# Design review: a three-helix minibinder against sigma-70

## The starting design and how it sits

The target was RNA polymerase subunit sigma-70 from an unclassified Acidobacteriota, possibly one domain of it. Sigma-70 factors guide bacterial RNA polymerase to promoters.

Target sequence: MDDHGLLERVRRGDQQAFSRLYALYQSAIYRYAMHMCGAAAADDVVQDTFVALLGRPARYDPSRGSILSYLFGIARHHVSKQLAVRGNESPLDTPDDVVDDATPLDLVSRDELVGQVRDAIQSLPPAYREAVVLCELQEMDYATAAAIMHCPIGTVRSRLHRAKAMLMTKLAARQGAPLATTRPTR

The starting binder was a 70-residue minibinder.

Starting sequence: DDEERARREFRAFQEYLRDAVERDPSAEALRAAIREMLSRALRLLAAFDREYFERRGSGSRRRREILRLA

A model of the two together, with the target as the first chain:
């Protein structure tokens, strides 16, 4: 049964159809929320997203996009609320300054690097963090990410590029190794 | 399974990068190594999160609570 058929049954109050829809999408919504606003808030975001779907199933219009994009749109709203509650998000998109040197071997040989990348993602400004989470961790194409982010595809591409540059700098800083741009710096 | 494969590929790539940077420690080589390491770490993180959160499951308790609240 496709998404449109499941959603029609959900609109008619079919709880089994909802259970299937939930099983299809809840993990993706949870992972998005966890990376954007942390594990503690992620359960609430998933709950609020699917409660909103059930409360207003007629608002989804399949001619305007996939149910996945619709669900992520709802989740994005609740993530924004969670980020505002944290009170620590900066509108600045400038990378943090690079700190001390470390050897390249330290960076390459550390198995906990995945944890360091996760931490670095969570330290990004929200707009850049979202681009990485949708495009790299959810592995969405740019058109899908752009629809969710309510921006042009070119903005997704540029935010992702800058976000990855920030991650490289933050990762090097956590390892004590400065990263130079193409011209300066050590 | 995707996580396990990604871990093996990541470990093999870490060894390759270490040897490559030891041979050419220029700033360009270091930046290229970090960029590629980041790319591979992102894939590993994606695989780890998928496997981890699939194992924790969708939780029938959360689903039932959502149905009750709606």
């Amino acid at each position: 049964m496709d998404d449109h058929g499941l959603l029609e049954r959900v609109r008619r109050g079919d709880q089994q159809a909802f259970s299937r829809l939930y099983a299809l999408y809840q993990s993706a919504i949870y992972r998005y929320a966890m990376h954007m606003c942390g594990a503690a808030a992620a359960d609430d975001v998933v709950q609020d997203t699917f409660v909103a779907l059930l409360g207003r199933p007629a608002r989804y219009d399949p001619s305007r996009g996939s149910i996945l994009s619709y669900l992520f749109g709802i989740a994005r709203h609740h993530v924004s609320k969670q980020l505002a509650v944290r009170g620590n998000e900066s509108p600045l998109d400038t990378p943090d300054d690079v700190v001390d040197d470390a050897t390249p071997l330290d960076l390459v040989s550390r198995d906990e690097l995945v944890g360091q990348v996760r931490d670095a993602i969570q330290s990004l400004p929200p707009a850049y963090r979202e681009a990485v989470v949708l495009c790299e961790l959810q592995e969405m194409d740019y058109a899908t990410a752009a629809a969710i982010m309510h921006c042009p595809i070119g903005t997704v591409r540029s935010r992702l590029h800058r976000a990855k540059a920030m991650l490289m700098t933050k990762l090097a800083a956590r390892q004590g190794a400065p990263l130079a741009t193409t011209r300066p710096t050590r | 399974d995707d996580e396990e494969r990604a871990r093996r590929e990541f470990r093999a790539f870490q060894e390759y990068l270490r040897d490559a940077v030891e041979r050419d420690p220029s700033a360009e080589a270091l930046r290229a190594a970090i960029r590629e390491m980041l790319s591979r770490a992102l894939r590993l993180l994606a695989a780890f999160d998928r496997e981890y959160f699939e194992r924790r499951g969708s939780g029938s308790r959360r689903r039932r609570e959502i149905l009750r609240l709606a």

The structures here are models, and each effect on binding is a computed judgment from how a structure prediction model scored the interface; nothing was measured.

In the starting model, the binder's helix 2 supplied most of the interface. Its L38 lay against the target's K164 and L167, its L45 against H35, V114, R118 and L137, and its D49 paired with the target's R118. Helix 3 added a second patch, with the binder's I66 and L67 near the target's F18 and R62 facing D43. Helix 1 contributed mainly F10, against the target's L113.

## The start of helix 3 and the outer face of helix 1

With S58→N swapped in, the binder was predicted to bind just like the starting design, which stayed the current lead. S58 sat at the start of helix 3, only grazing the target's Y22 and Q26. N58 grazed Q26 alone. One small polar side chain had replaced another at the margin, which probably explains the flat result.

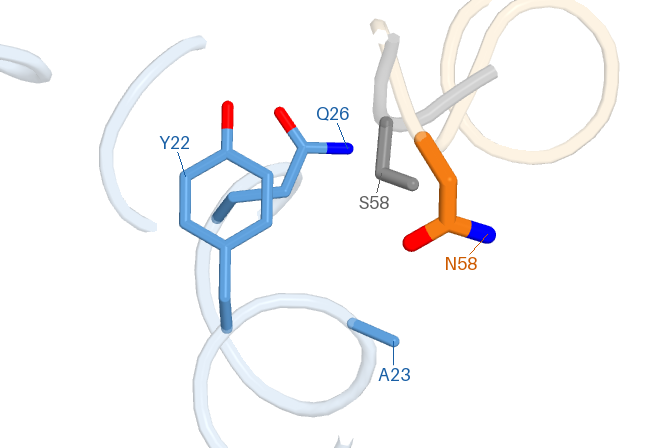
S58→N beside the target's Y22, A23 and Q26, with the old side chain gray, the new one orange and the target's residues blue. Here and below, any dashes link polar atoms that lie close in one sampled model; the text follows the consensus of the predictions, so the two can differ.

When Q14→E was applied, contact with the target was expected to persist unchanged, and the lead stood. Neither Q14 nor E14, on helix 1, held a steady contact, so the added negative charge probably had little to act on. The binder's R31 lost its packing on the target's M168, with no predicted cost.

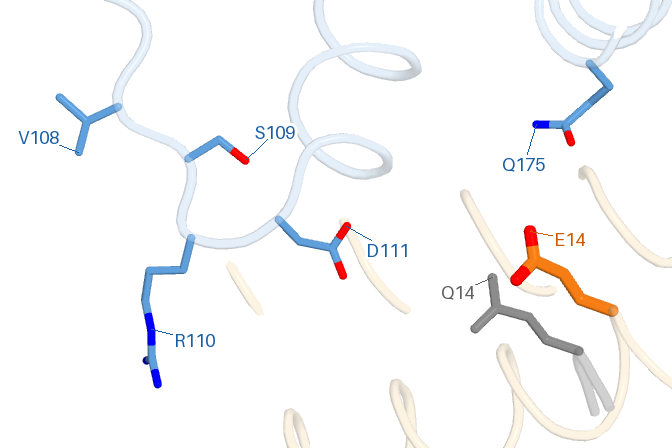
Q14→E on helix 1, with the target's V108, S109, R110, D111 and Q175.

## Helix 2, from M37 to F53

For the M37→L, F53→A mutant, predicted binding affinity plainly improved, and both swaps were carried forward. M37 had lain against the target's L113 and L171; L37 kept L171 and reached Q175. F53 had covered the target's Y30, R31 and M34, while A53 rested on S27 and R31. Nearby, the binder's D49 gained contact with M34 and Y52 with Y30. Perhaps the smaller side chain at 53 gave these neighbors room, but the two swaps were never tested apart.

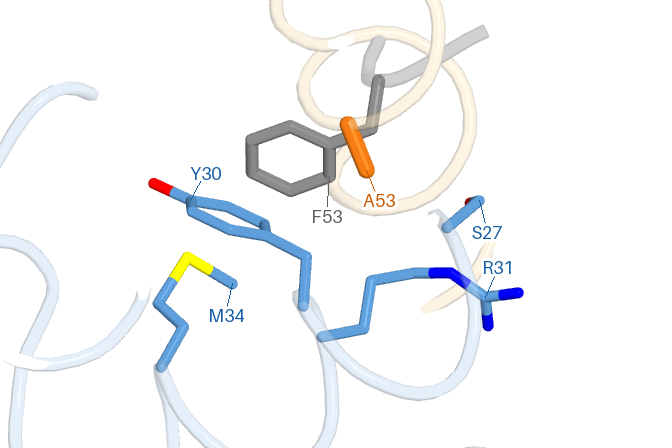
F53→A beside the target's S27, Y30, R31 and M34.

With R11→H, R31→H and R62→K swapped in together, the binder was predicted to bind just like the current lead, which was kept. H11 merely grazed the target's D111, and H31 packed on M168, which R31 had only brushed. On helix 3, K62 kept the salt bridge to the target's D43 but lost R62's hydrogen bonds to Y22 and Q26 and its packing on Y22 and V46. Small gains and losses may have offset each other; the contacts don't settle it.

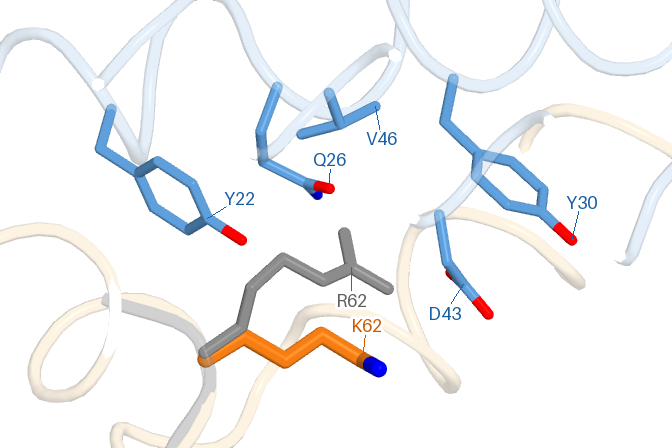
R62→K beside the target's Y22, Q26, Y30, D43 and V46.

When L44→V was applied, contact with the target was expected to hold as before, so the lead did not change. Both L44 and V44, midway along helix 2, packed on the target's V114. Either hydrophobic side chain probably suits that hydrophobic neighbor. The binder's R62 lost its contact with V46, without a predicted penalty.

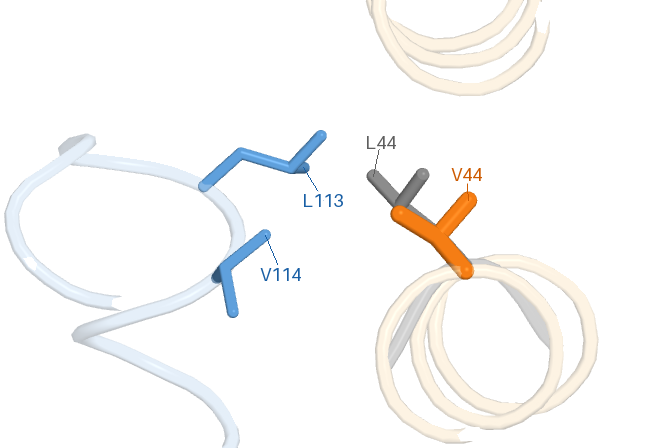
L44→V beside the target's L113 and V114.

For the L30→I, R50→Q mutant, predicted binding affinity held steady, and the lead remained. L30, near the start of helix 2, had packed on the target's A177, whereas I30 only skimmed L179. Further along, Q50 packed on the target's R31 as R50 had. Losing the positive charge at 50, close to the target's own arginine, brought no predicted gain. The binder's R56 also lost a hydrogen bond to Y30, and the contacts don't show why that cost nothing.

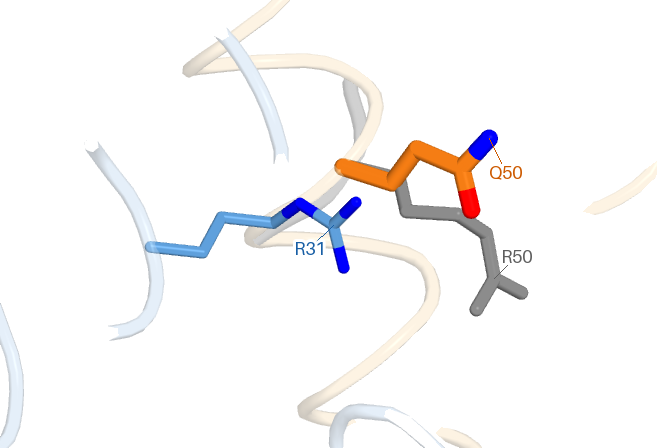
R50→Q beside the target's R31.

With R31→E swapped in, the binder was predicted to bind just like the current lead, which stayed in place. On helix 2, R31 had barely reached the target's M168; E31 packed on it. M168 is uncharged, so reversing the charge beside it probably mattered little. New contacts elsewhere, including a salt bridge from the binder's R7 to the target's E112, did not raise the prediction.

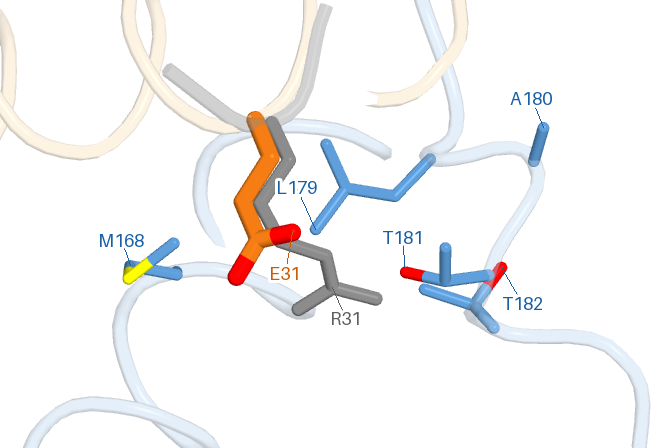
R31→E near the target's M168, L179, A180, T181 and T182.

## Position 38, facing K164 and L167

When L38→G was applied, contact with the target was expected to weaken greatly, and the swap was dropped. L38, in the middle of helix 2, had packed on the target's K164, L167, M168 and L171. Glycine has no side chain to fill that space, a likely reason the model could no longer place the binder with confidence.

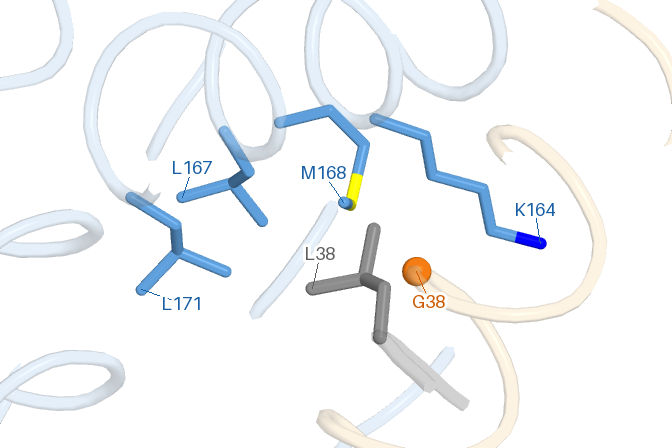
L38→G beside the target's K164, L167, M168 and L171.

For the L38→W, D49→Q mutant, predicted binding affinity declined sharply, and neither swap was kept. Again the model settled on no reliable placement. Tryptophan may be too bulky where leucine had fitted. But D49→Q also removed the negative charge that had paired with the target's R118, so the blame can't be divided.

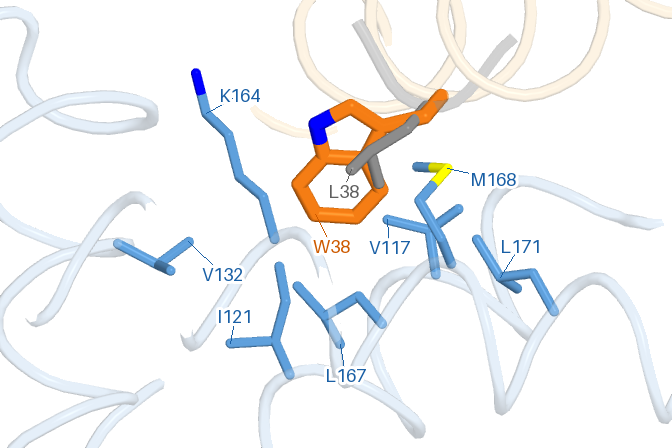
L38→W near the target's V117, I121, V132, K164, L167, M168 and L171.

## Helix 3 against F18 and Y22

With I66→H swapped in, the binder was predicted to end up a weaker binder, and the lead was retained. I66 had packed on the target's F18, Y22, Q47, F50 and V51, while H66 only grazed Q47. The whole pose shifted, and the binder's R62 and R63 lost contacts too. A more polar ring is probably a poor match for this largely hydrophobic patch.

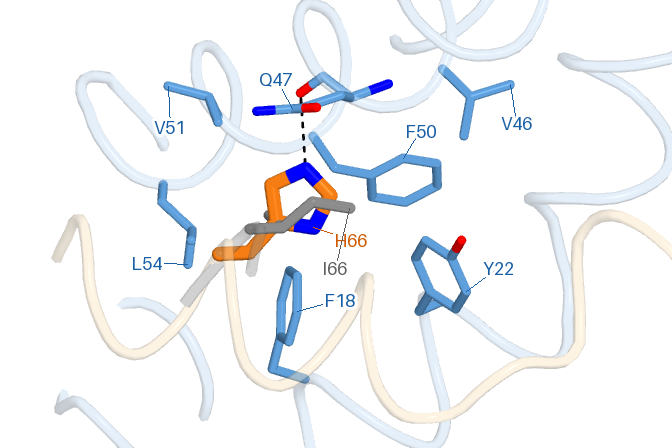
I66→H beside the target's F18, Y22, V46, Q47, F50, V51 and L54.

When R63→L was applied, contact with the target was expected to strengthen plainly, and this mutant became the current lead. L63, one helical turn before L67, packed on the same target residues as R63 had: F18, S19 and Y22. It gave up a hydrogen bond to S19. A hydrophobic side chain probably suits the two aromatic rings better than a charged one. Elsewhere, the binder's Q14 and R18 now reached the target's L107, and L30 reached L105.

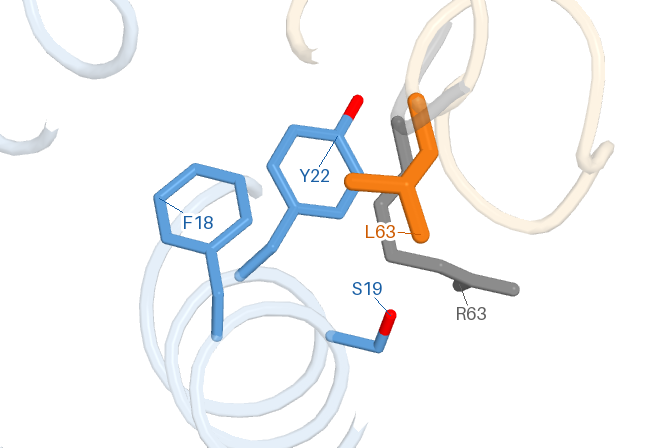
R63→L beside the target's F18, S19 and Y22.

## The 105–110 loop and the leucines facing the target

For the E3→R, R31→L mutant, predicted binding affinity declined, and both swaps were dropped. E3, on helix 1, had formed a salt bridge with the target's R110; R3 held no steady contact. L31 exchanged M168 for L179. The binder's Q14, R18 and L30 also lost their hold on the target's loop. Losing the opposite charge near R110 may have contributed, but the two swaps weren't separated.

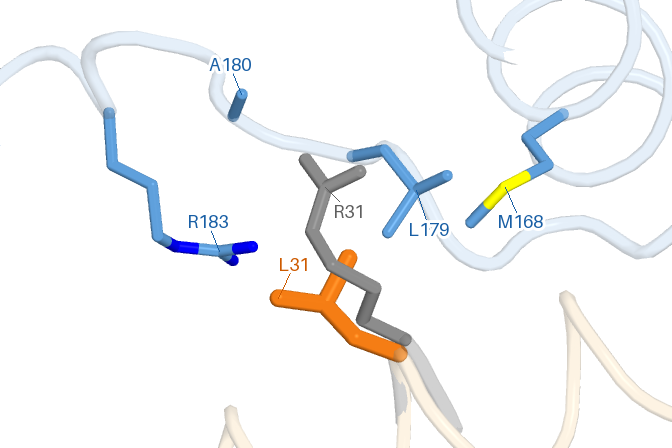
R31→L near the target's M168, L179, A180 and R183.

With Q14→E and L63→F swapped in, the binder was predicted to end up weaker, and the lead stayed. F63 covered the same F18, S19 and Y22 as L63, so the contacts at 63 don't explain the drop. E14 lost packing on the target's L107 and a hydrogen bond to the backbone of V108. Q14→E had been neutral earlier, but Q14 had no steady contact then. Which swap did the harm remains open.

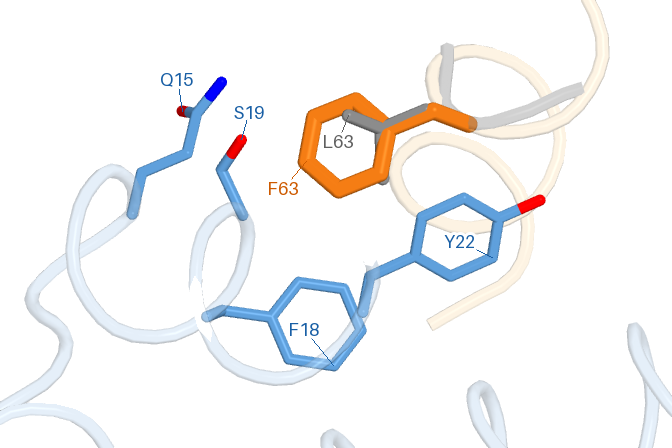
L63→F beside the target's Q15, F18, S19 and Y22.

When L45→A was applied, contact with the target was expected to weaken, and leucine was kept. L45, on helix 2, had packed on the target's H35, V114, R118 and L137, while A45 only grazed V114 and R118. The smaller side chain probably left this space underfilled. Contacts with L105 and L107 disappeared as well, and new packing by the binder's I34 and L38 did not make up the difference.

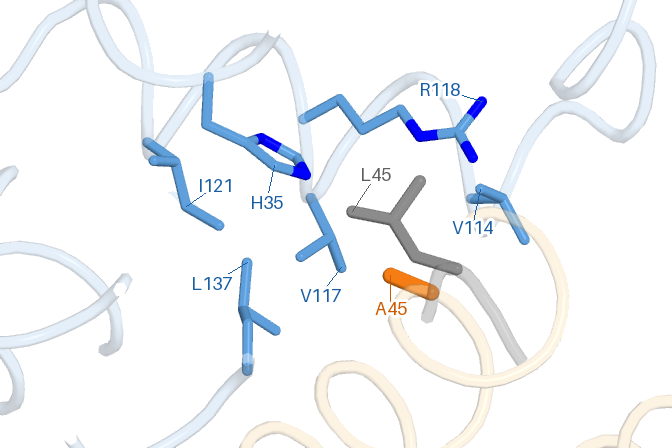
L45→A beside the target's H35, V114, V117, R118, I121 and L137.

## The polar rim: R110, D43 and Q47

For the A20→R, F48→D, R62→L mutant, predicted binding affinity plainly improved, and all three swaps joined the lead. R20, on helix 1, touched nothing steadily, as A20 had. On helix 2, F48 had packed on the target's R118; D48 formed a salt bridge with R110, though it sat near the like-charged D111. On helix 3, R62 had paired with D43, while L62 packed on D43, V46 and Q47. The binder's R56 and S58 gained hydrogen bonds to Q26 and D43. The new opposite-charge pairing at R110 may have helped, but the swaps were not separated.

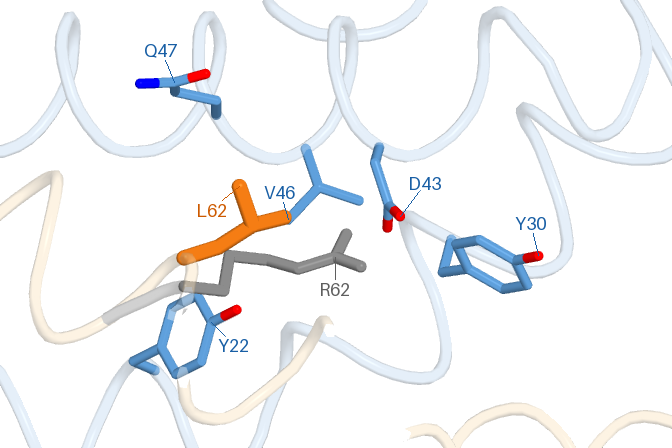
R62→L beside the target's Y22, Y30, D43, V46 and Q47.

With E65→R swapped in, the binder was predicted to bind just like the current lead, which did not change. On helix 3, E65 had only grazed the target's Q47, and R65 formed a hydrogen bond to it. The contacts don't explain why this added nothing.

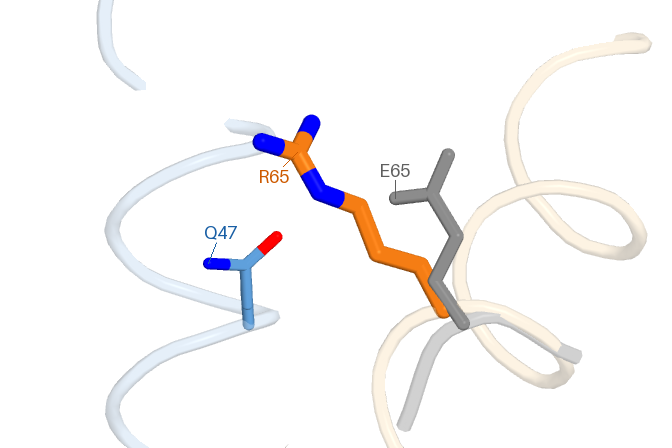
E65→R beside the target's Q47.

## Position 31, beside M168 and L179

When E22→R and R31→Y were applied, contact with the target was expected to persist unchanged, and the lead stood. Position 22, on helix 1, had no steady contact before or after. Y31 kept R31's packing on the target's M168 and added L179. The added contact may simply have been too peripheral to matter.

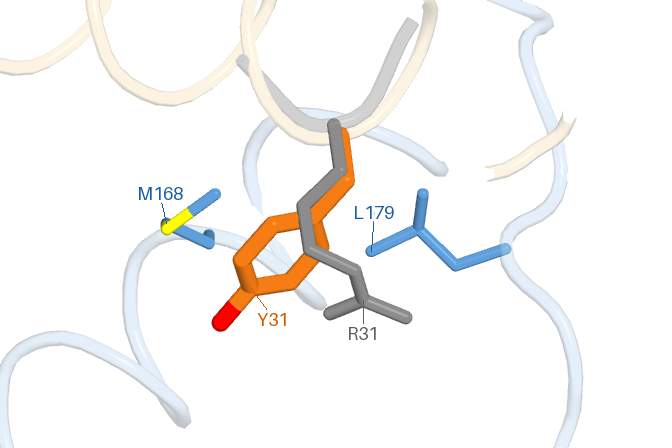
R31→Y, made together with E22→R, beside the target's M168 and L179.

For the R31→Y variant alone, predicted binding affinity held steady, and the lead was unchanged. Y31 again packed on the target's M168 and L179. Tyrosine probably offered no real advantage over arginine here, with or without the swap at 22.

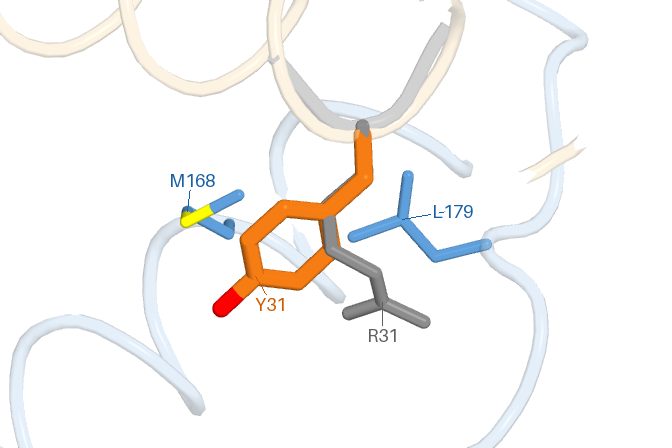
R31→Y as a single swap, beside the target's M168 and L179.

## The final design

The best design overall was the lead carrying M37→L, F53→A, R63→L, A20→R, F48→D and R62→L. It was predicted to bind far better than the starting design, and its modelled interface was confident.

Final sequence: DDEERARREFRAFQEYLRDRVERDPSAEALRAAIRELLSRALRLLAADDREYAERRGSGSRLLREILRLA

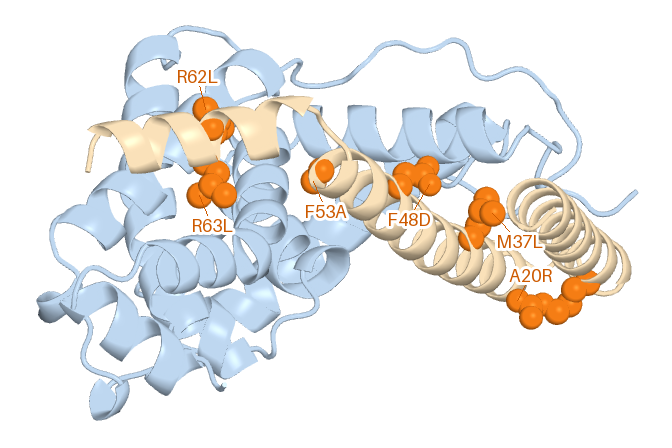
The whole final complex, with the target pale blue, the binder pale orange and the side chains that differ from the start shown as orange spheres.

## What this target wants from a binder

The predictions favor a hydrophobic ridge along the binder's helix 2. Position 38 carries the most weight: leucine suits the surface around the target's L167, and glycine should be avoided. Tryptophan is doubtful, since it was tried only alongside D49→Q. Position 45 wants leucine's bulk against H35, V114, R118 and L137; alanine is too small.

On helix 3, position 66 favors isoleucine over histidine against F18, Y22, F50 and V51. Position 63 favors leucine over arginine, while phenylalanine there remains uncertain because it came with Q14→E.

Other preferences are less certain. Leucine at 37 with alanine at 53 was favored as a pair, as was aspartate at 48 with leucine at 62, alongside arginine at 20. Near the target's R110, negative binder side chains look sensible, though no swap tested that alone.

Position 31 tolerated glutamate and tyrosine as single swaps, so it offers little to gain. Effort is better spent on filling the hydrophobic surface with side chains of the right size, and on keeping polar ones out of its center.